# Shaping a minibinder for an RNA 2',3'-cyclic phosphodiesterase

A tryptophan, with its broad double ring, sits on a strand beside a histidine-bearing loop. It marks the site addressed here on RNA 2',3'-cyclic phosphodiesterase from unclassified Betaproteobacteria.

Target sequence: MDHGRVVRLFFALWPPAKTAHALARWTHEVAHGTGGTPTANDSIHLTLAFLGEADAAKAYNAAQRVQGARHTLPIDHAEYWKHNKIVWVGPQTMPAPLAALVNQLHGSLREHGFVLEDRAFAAHITLLRKAKPPKSLLPLPRVEWPVNEMLLMRSRTSPKGSTYEPLERFPLQA

Starting binder, 77 residues with three helices: MSRILTREERERLMDEFEDRMVAIFDRAEAKYPGDYLLMARLSQRFLRFDRDLARARTSEEFDRLFRKLEALERRFQ

Predicted structure:
């Protein structure tokens, strides 16, 4: 039996407002041709690890051991997935600092007893849901995402959509 | 024992697999409306399935992939 509100935890990167705005403007233009529901500006993010229903204190402790580096994440690839009817974006090439951060995070989570279902990490940001197939996607402009911290997030879901609350922030090293 | 599938056999299995992925997505969205975290997880799983389907050649590889799909289907019955 499904309860009316589901509360889940995840680790993520959240873009600064300038980055979110640039991605949202591009998404709005894409949606003219495809329709669909754009991700709200304040909900654009890159998930690093899905925890599901989990102990927040345990997740916090695992993440304190993670030492990642500040870096810039280029968003320069866009794709439509027909199976899910989504438009997503991400880096054409995985930046080494991002890969290192994710490897450390996943390793520490497993050491602290978390079961992570997805073993391979793919950096994708969902920008548009329920989209019709485009004949071609509008070229994605150069968008830079300065990455300075990782967040532990709580997700709350209702029929109107998901809302996200930061529980903890983990600054990355210079 | 594993055997190499013909192109026609592979195409039929890939089409069936893809139709069932769409059905999972539709059921998940209907059962959990607005759960964008769940839908993001499904999208990542589907990306891996697409990659694995493109590489699979043998009956055993497809059997293994369908077993994973069936496990996912059970989560959204």
């Amino acid at each position: 039996m499904d309860h009316g509100r589901v509360v889940r935890l995840f680790f993520a990167l959240w873009p600064p407002a300038k980055t979110a705005h640039a991605l949202a403007r591009w998404t709005h233009e894409v949606a003219h041709g495809t329709g669909g529901t754009p991700t709200a500006n304040d909900s654009i993010h890159l998930t690093l690890a899905f925890l599901g229903e989990a102990d927040a204190a345990k997740a916090y402790n695992a993440a304190q051991r993670v030492q990642g580096a500040r870096h810039t994440l280029p968003i320069d690839h866009a794709e439509y997935w027909k199976h899910n009817k989504i438009v997503w974006v991400g880096p054409q090439t995985m930046p080494a600092p991002l890969a290192a951060l994710v490897n450390q995070l996943h390793g520490s989570l497993r050491e602290h007893g978390f079961v992570l279902e997805d073993r391979a990490f793919a950096a994708h940001i969902t920008l548009l849901r329920k989209a019709k197939p485009p004949k071609s996607l509008l070229p994605l402009p150069r968008v830079e995402w300065p990455v300075n911290e990782m967040l532990l997030m709580r997700s709350r879901t209702s029929p109107k959509g998901s809302t996200y609350e930061p529980l903890e922030r983990f600054p990355l090293q210079a | 024992m594993s055997r190499i599938l013909t192109r026609e056999e592979r195409e039929r299995l890939m089409d069936e697999f893809e139709d069932r992925m769409v059905a999972i997505f539709d059921r998940a969205e209907a059962k959990y409306p607005g759960d964008y975290l769940l839908m993001a997880r499904l999208s990542q799983r589907f990306l891996r399935f697409d990659r694995d389907l493109a590489r699979a050649r043998t009956s055993e590889e497809f059997d293994r992939l369908f077993r994973k799909l069936e496990a996912l289907e059970r989560r959204f019955q």

Every structure and outcome below is a computed view of the interface, not a laboratory measurement. Each mutant is compared with the parent sequence, meaning the best design so far. Swaps are always in the binder, and target residues are identified as such.

## The binder's loop and its flanking helices

Would the D35→T/Y36→F/Q44→G/L47→W mutant be preferred over the parent sequence for engaging the target?

Prediction: No, the parent is expected to bind better.

In the parent, D35 forms a salt bridge with target R8, Y36 lies against target R129, G161 and S162, and Q44 and L47 touch target F50 and W81, respectively. The mutant cannot be placed reliably, so no single swap can be blamed.

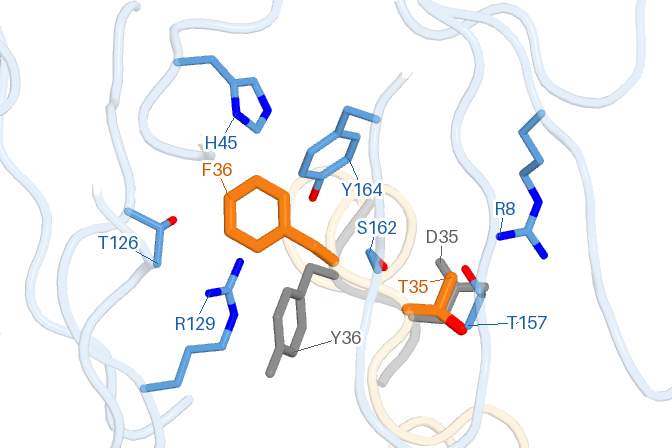
Y36→F and D35→T, laid onto the parent's pose near target R8, R129, T157 and S162, with old side chains gray, new ones orange and target residues blue. The close-ups each come from a single predicted structure, whose polar contacts are dashed; the text goes by what most predictions agree on, which may be fewer bonds.

Does E18→D/P33→K/D50→A make this a weaker binder in the model?

Prediction: Yes, weaker.

Before the swaps, E18 rests on target H83, D50 hydrogen-bonds to it, and P33 meets target P159. The mutant's position is uncertain, leaving the cause open.

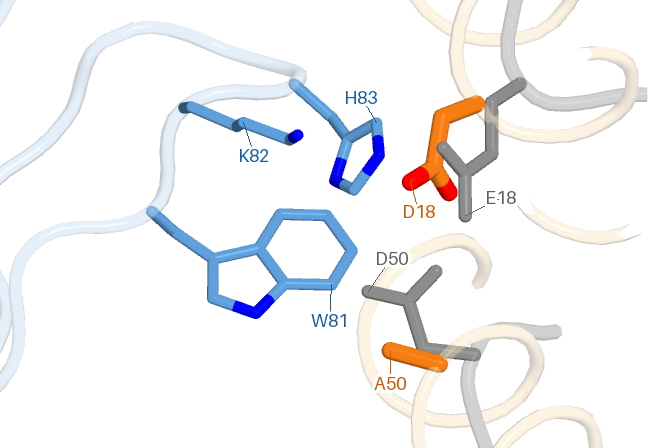
E18→D and D50→A beside target W81, K82 and H83.

Is the S43→E mutant predicted to bind more tightly or more loosely than the parent sequence?

Prediction: Far more tightly, and it becomes the parent.

On helix 2, S43 touches target W81 and hydrogen-bonds to target N84. Glutamate keeps both contacts, reaches target I86 and H124, and adds hydrogen bonds to target H124 and T126. Its longer, acidic side chain probably satisfies polar groups beyond serine's reach. Elsewhere, F25 and Q44 gain packing, while D26 loses a salt bridge to target K85.

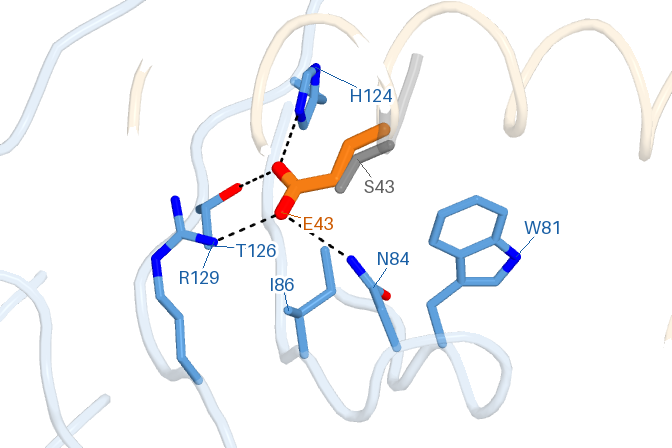
S43→E among target W81, N84, H124, T126 and R129.

If E18→D/D35→R/R45→P went into the binder, would the modelled complex be more or less stable?

Prediction: Much less stable, so the parent stays.

The parent pairs E18 with target K82 and D35 with target R8, while R45 only grazes target E117. No dependable arrangement emerges for the mutant. Arginine at 35 may repel target R8, and proline may disrupt helix 2, but neither effect is isolated.

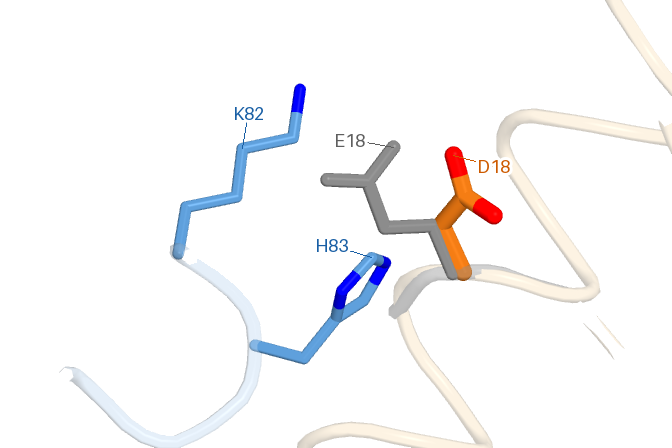
E18→D, laid onto the parent's pose beside target K82 and H83.

Does F46→H weaken or strengthen the binder's predicted grip?

Prediction: It weakens the grip and is dropped.

F46, on helix 2, leans on target W81. Histidine retains that contact and adds target H83, yet M21 and F25 lose packing, and E43 loses its hydrogen bond to target N84. The larger, nonpolar ring may support its neighbors better.

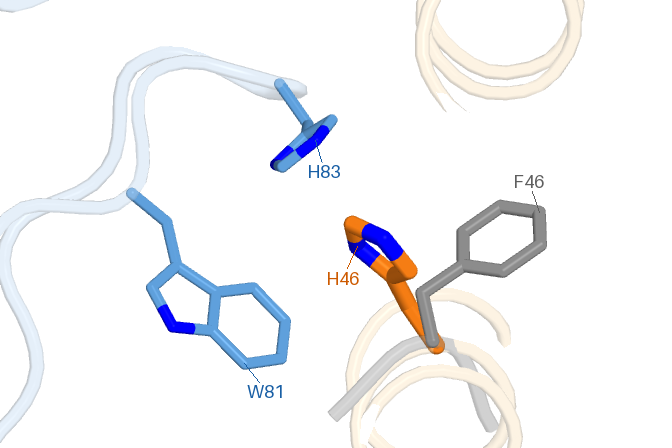
F46→H next to target W81 and H83.

Would the E18→Q/L38→V/F49→W mutant be preferred over the parent sequence?

Prediction: No, the parent is expected to bind far better.

Neutral Q18 still touches target H83 but gives up the salt bridge to target K82. Position 38 skims target R8 either way, and W49 gains a contact with target R119. Meanwhile M21 and F25 leave target H83, and E43 loses its bond to target N84. A poorer fit along that target loop may outweigh the added contact.

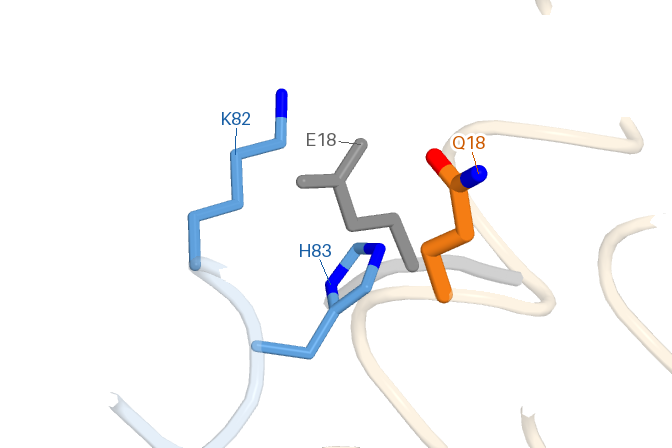
E18→Q beside target K82 and H83.

## The start of helix 2 and nearby charges

Does L37→Y/L47→F/R48→S make this a weaker binder in the model?

Prediction: No, a stronger one, and all three swaps carry forward.

L37 sits against target F10 and F50. Tyrosine extends that packing to target R8 and S155 and hydrogen-bonds to the backbone of target L9, L51 and G52. F47 keeps leucine's contacts with target W81, W88 and H124 and adds target A122. S48 only brushes target D118 and A120, where arginine rested on the latter. The aromatic rings plausibly fill the surface better, though the gain belongs to the set.

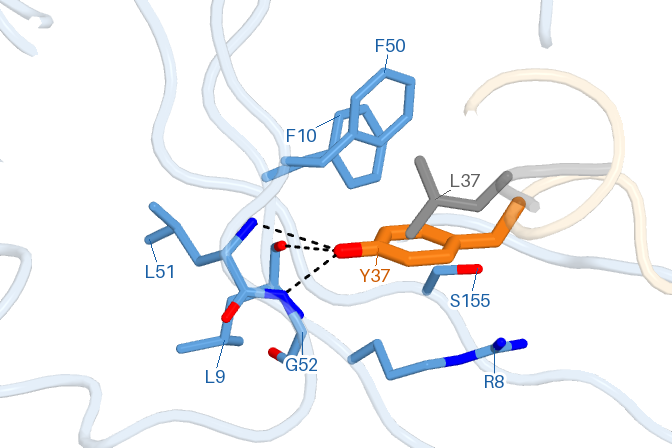
L37→Y among target R8, L9, F10, F50, L51 and G52.

Is the E29→M/Y37→F mutant predicted to bind more tightly or more loosely than the parent sequence?

Prediction: More loosely, so neither swap is kept.

Phenylalanine preserves the ring's packing but lacks the hydroxyl that bonds to the target backbone. On helix 1, M29 still touches target K130 but cannot form glutamate's salt bridge. Either polar loss could matter.

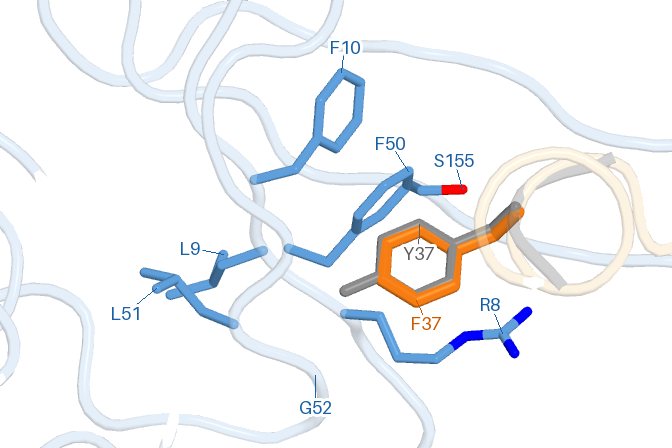
Y37→F near target L9, F10, F50, L51 and G52.

If D35→F went into the binder, would the modelled complex be more or less stable?

Prediction: About equally stable, and D35 stays.

This loop residue trades a salt bridge to target R8 and a hydrogen bond to target T157 for ring packing across target V6, R8 and T157. The two kinds of contact appear to balance.

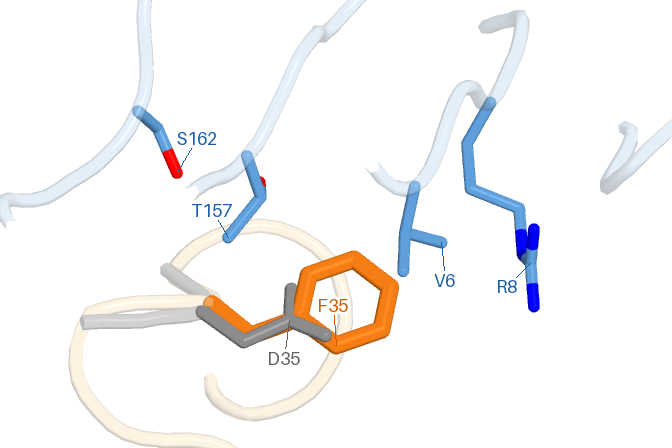
D35→F beside target V6, R8 and T157.

Does R41→V weaken or strengthen the predicted grip?

Prediction: Neither; it is essentially unchanged, and the parent stands.

Valine keeps this helix 2 position against target F50 but drops the salt bridge to target E117. That bridge seems to contribute little, as often happens when water competes for the charges.

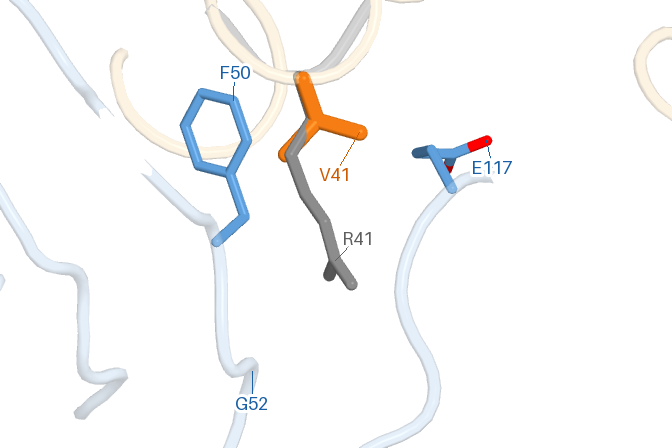
R41→V near target F50, G52 and E117.

Would the R41→Q/D50→N mutant be preferred over the parent sequence?

Prediction: Yes, it is expected to bind better and becomes the parent.

Both helix 2 swaps replace a charge with a neutral amide. Q41 stays on target F50 without the bridge to target E117, and N50 loses aspartate's hydrogen bond to target H83. Elsewhere, F25 replaces M21 against target H83, and Q44 reaches target A122. These contacts do not readily explain the gain.

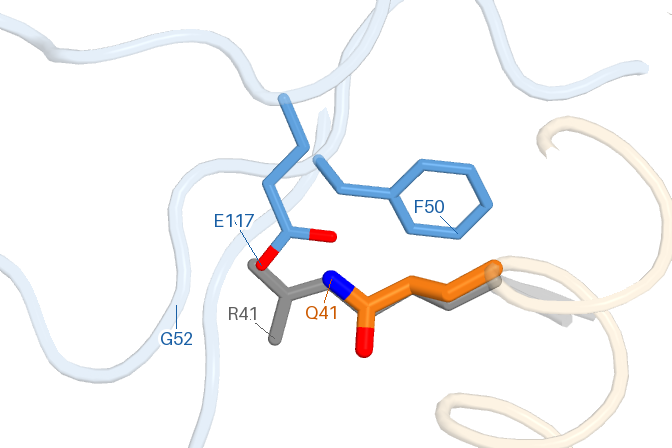
R41→Q near target F50, G52 and E117.

Does F25→Y/Y37→L/E43→K make this a weaker binder in the model?

Prediction: Yes, far weaker, and the swaps are discarded.

In the parent, F25 covers target H83 and N84, Y37 bonds to the target backbone, and E43 bonds to target H124 and T126 while pairing with target R129. The mutant has no trustworthy placement. Lysine near that arginine is a plausible problem, as is losing the tyrosine at 37, but their effects cannot be separated.

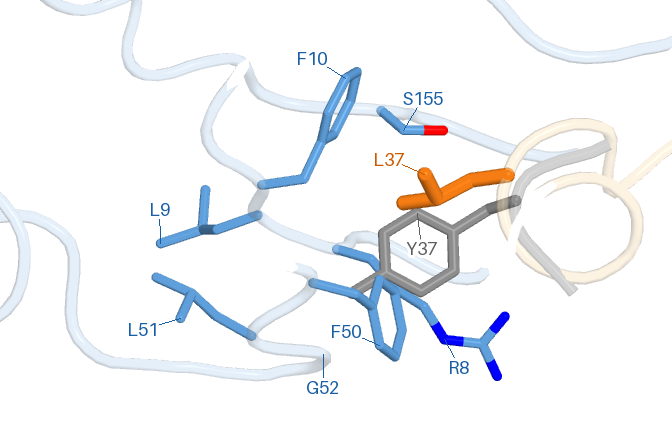
Y37→L among target L9, F10, F50, L51 and G52.

Is the E29→D/K68→D mutant predicted to bind more tightly or more loosely than the parent sequence?

Prediction: Neither; it binds about as well, so the parent stays.

The shorter acid at 29 still pairs with target K130. On helix 3, K68 has no lasting target contact, whereas D68 forms a salt bridge with target R119, apparently for little net benefit.

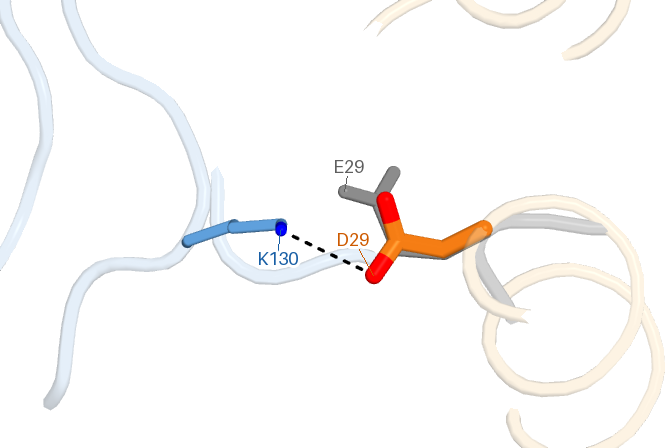
E29→D beside target K130.

## Helix 2 against the target's strands

If Q44→S/F47→V went into the binder, would the modelled complex be more or less stable?

Prediction: Less stable, and both swaps are left behind.

Q44 contacts target D118 and bonds to the backbone of target A122; serine instead touches target F50 and bonds to target R119. V47 loses the ring's contact with target W88. Smaller side chains may leave this stretch underfilled.

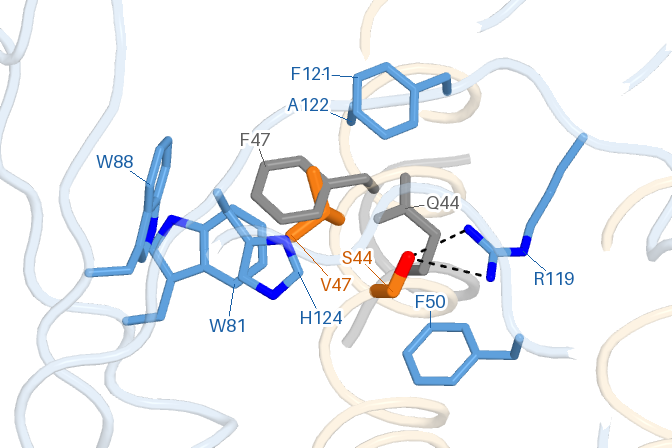
Q44→S and F47→V near target F50, W88, R119 and A122.

Does D15→E/V22→A/Y36→N/Q44→F weaken or strengthen the predicted grip?

Prediction: It strengthens the grip, and all four swaps enter the parent.

F44 exchanges glutamine's contacts for broad packing against target T47, L48, F50, F121 and H124. On helix 1, position 15 remains off the interface and A22 still meets target H83. N36 makes only glancing contacts, and the backbone bonds from positions 34 and 36 to target S162 disappear. A ring among aromatic neighbors is an attractive explanation, but F44 is not tested alone.

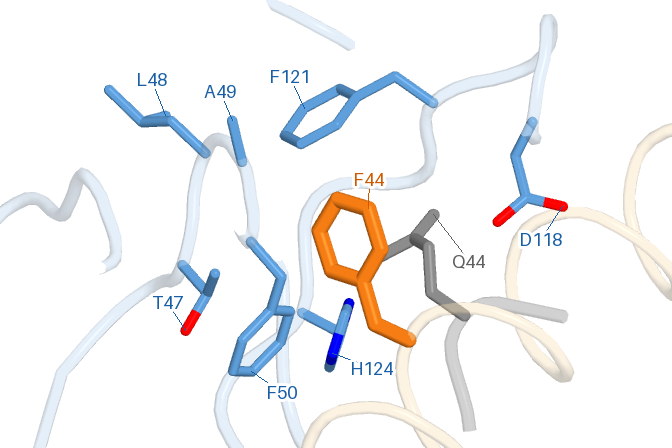
Q44→F among target T47, L48, F50, F121 and H124.

Would the F47→V mutant be preferred over the parent sequence?

Prediction: No, the parent is expected to bind far better.

F47 spans target W81, I86, W88, A122 and H124, while valine falls short of target I86 and W88. R45 also loses its bridge to target E117. This lone swap suggests that the ring's reach matters, although valine's poorer fit to helical geometry may contribute.

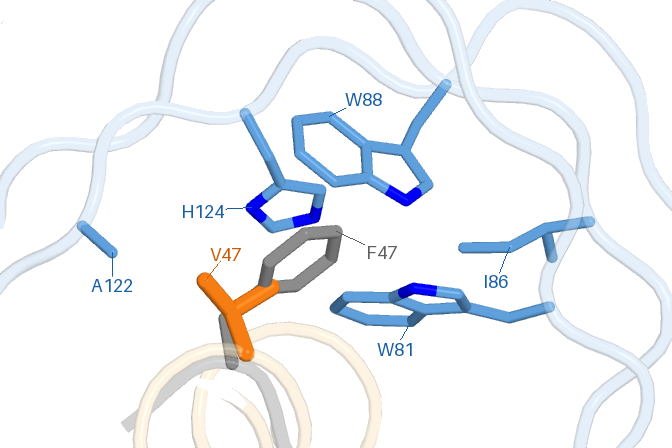
F47→V among target W81, I86, W88, A122 and H124.

Does L38→V make this a weaker binder in the model?

Prediction: No, binding is about the same, and L38 remains.

Both side chains merely skim target R8, so there is probably little contact to gain or lose.

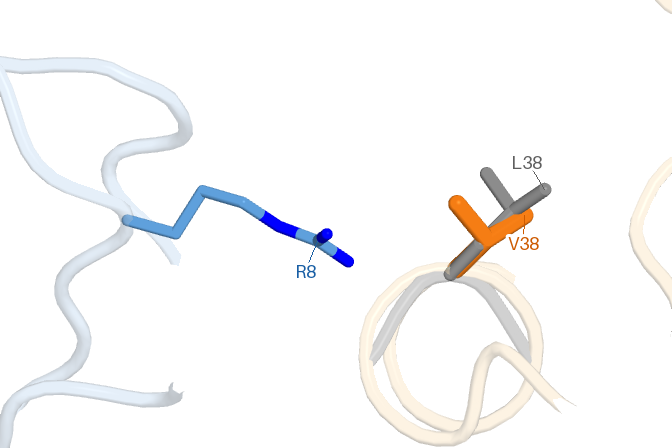
L38→V beside target R8.

Is the F44→S/F47→V/S48→R mutant predicted to bind more tightly or more loosely than the parent sequence?

Prediction: More loosely, so the parent is retained.

S44 holds on to only target F50, and V47 to only target W81 and H124. R48 gains a salt bridge with target E117 but loses serine's bond to the backbone of target A120. Lost aromatic packing is a likely cause, though the contacts do not explain why the drop is milder than for F47→V alone.

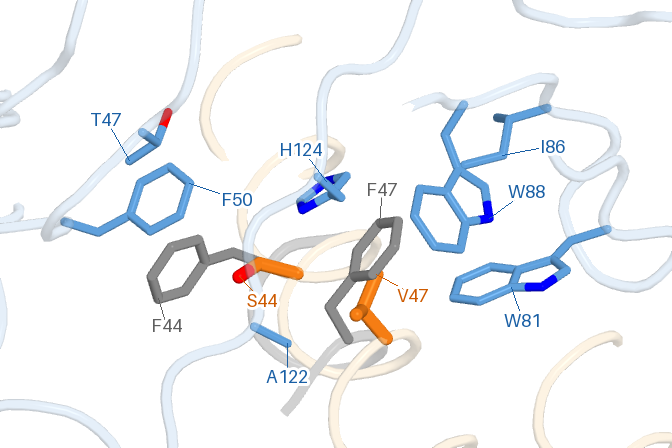
F47→V and F44→S near target T47, F50, W81, W88 and H124.

## The whole interface

The best design overall is predicted to bind far better than the start, with a confidently modelled interface. It carries D15→E/V22→A/Y36→N/L37→Y/R41→Q/S43→E/Q44→F/L47→F/R48→S/D50→N.

Final sequence: MSRILTREERERLMEEFEDRMAAIFDRAEAKYPGDNYLMAQLEFRFFSFNRDLARARTSEEFDRLFRKLEALERRFQ

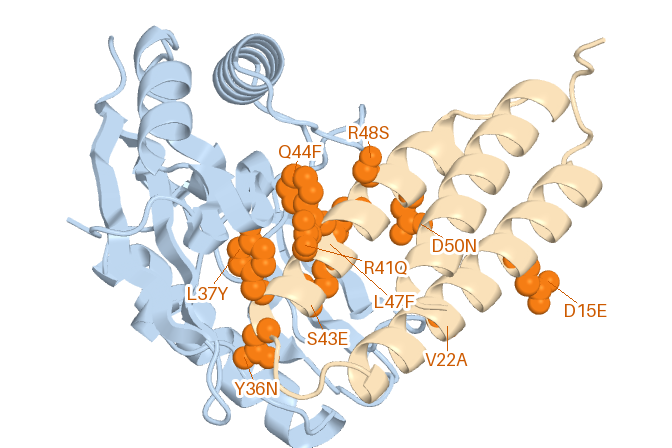
The final complex, with the target pale blue, the binder pale orange and side chains that differ from the start as orange spheres.

The predictions favor an interface carried by helix 2, and single swaps give the clearest evidence at positions 43 and 47. At 43 they favor glutamate, which in the final model hydrogen-bonds to target T126 and pairs with target R129. At 47 they favor an aromatic ring that covers target W81 and reaches target I86 and W88. Next door, phenylalanine suits position 46 better than histidine does.

Grouped swaps lend less direct support to tyrosine at 37, with its ring on target F10 and F50 and its hydroxyl at the target backbone. The same caution applies to phenylalanine at 44, against target F50 and F121, and to neutral amides at 41 and 50.

Salt bridges appear negotiable at 35, 41 and 68, where trading, removing or adding one leaves predicted binding about the same. The predictions argue most clearly against shrinking 47 to valine. More tentatively, they disfavor positive charge at 35 or 43, proline within helix 2, and swaps that loosen helix 1 from the loop around target H83.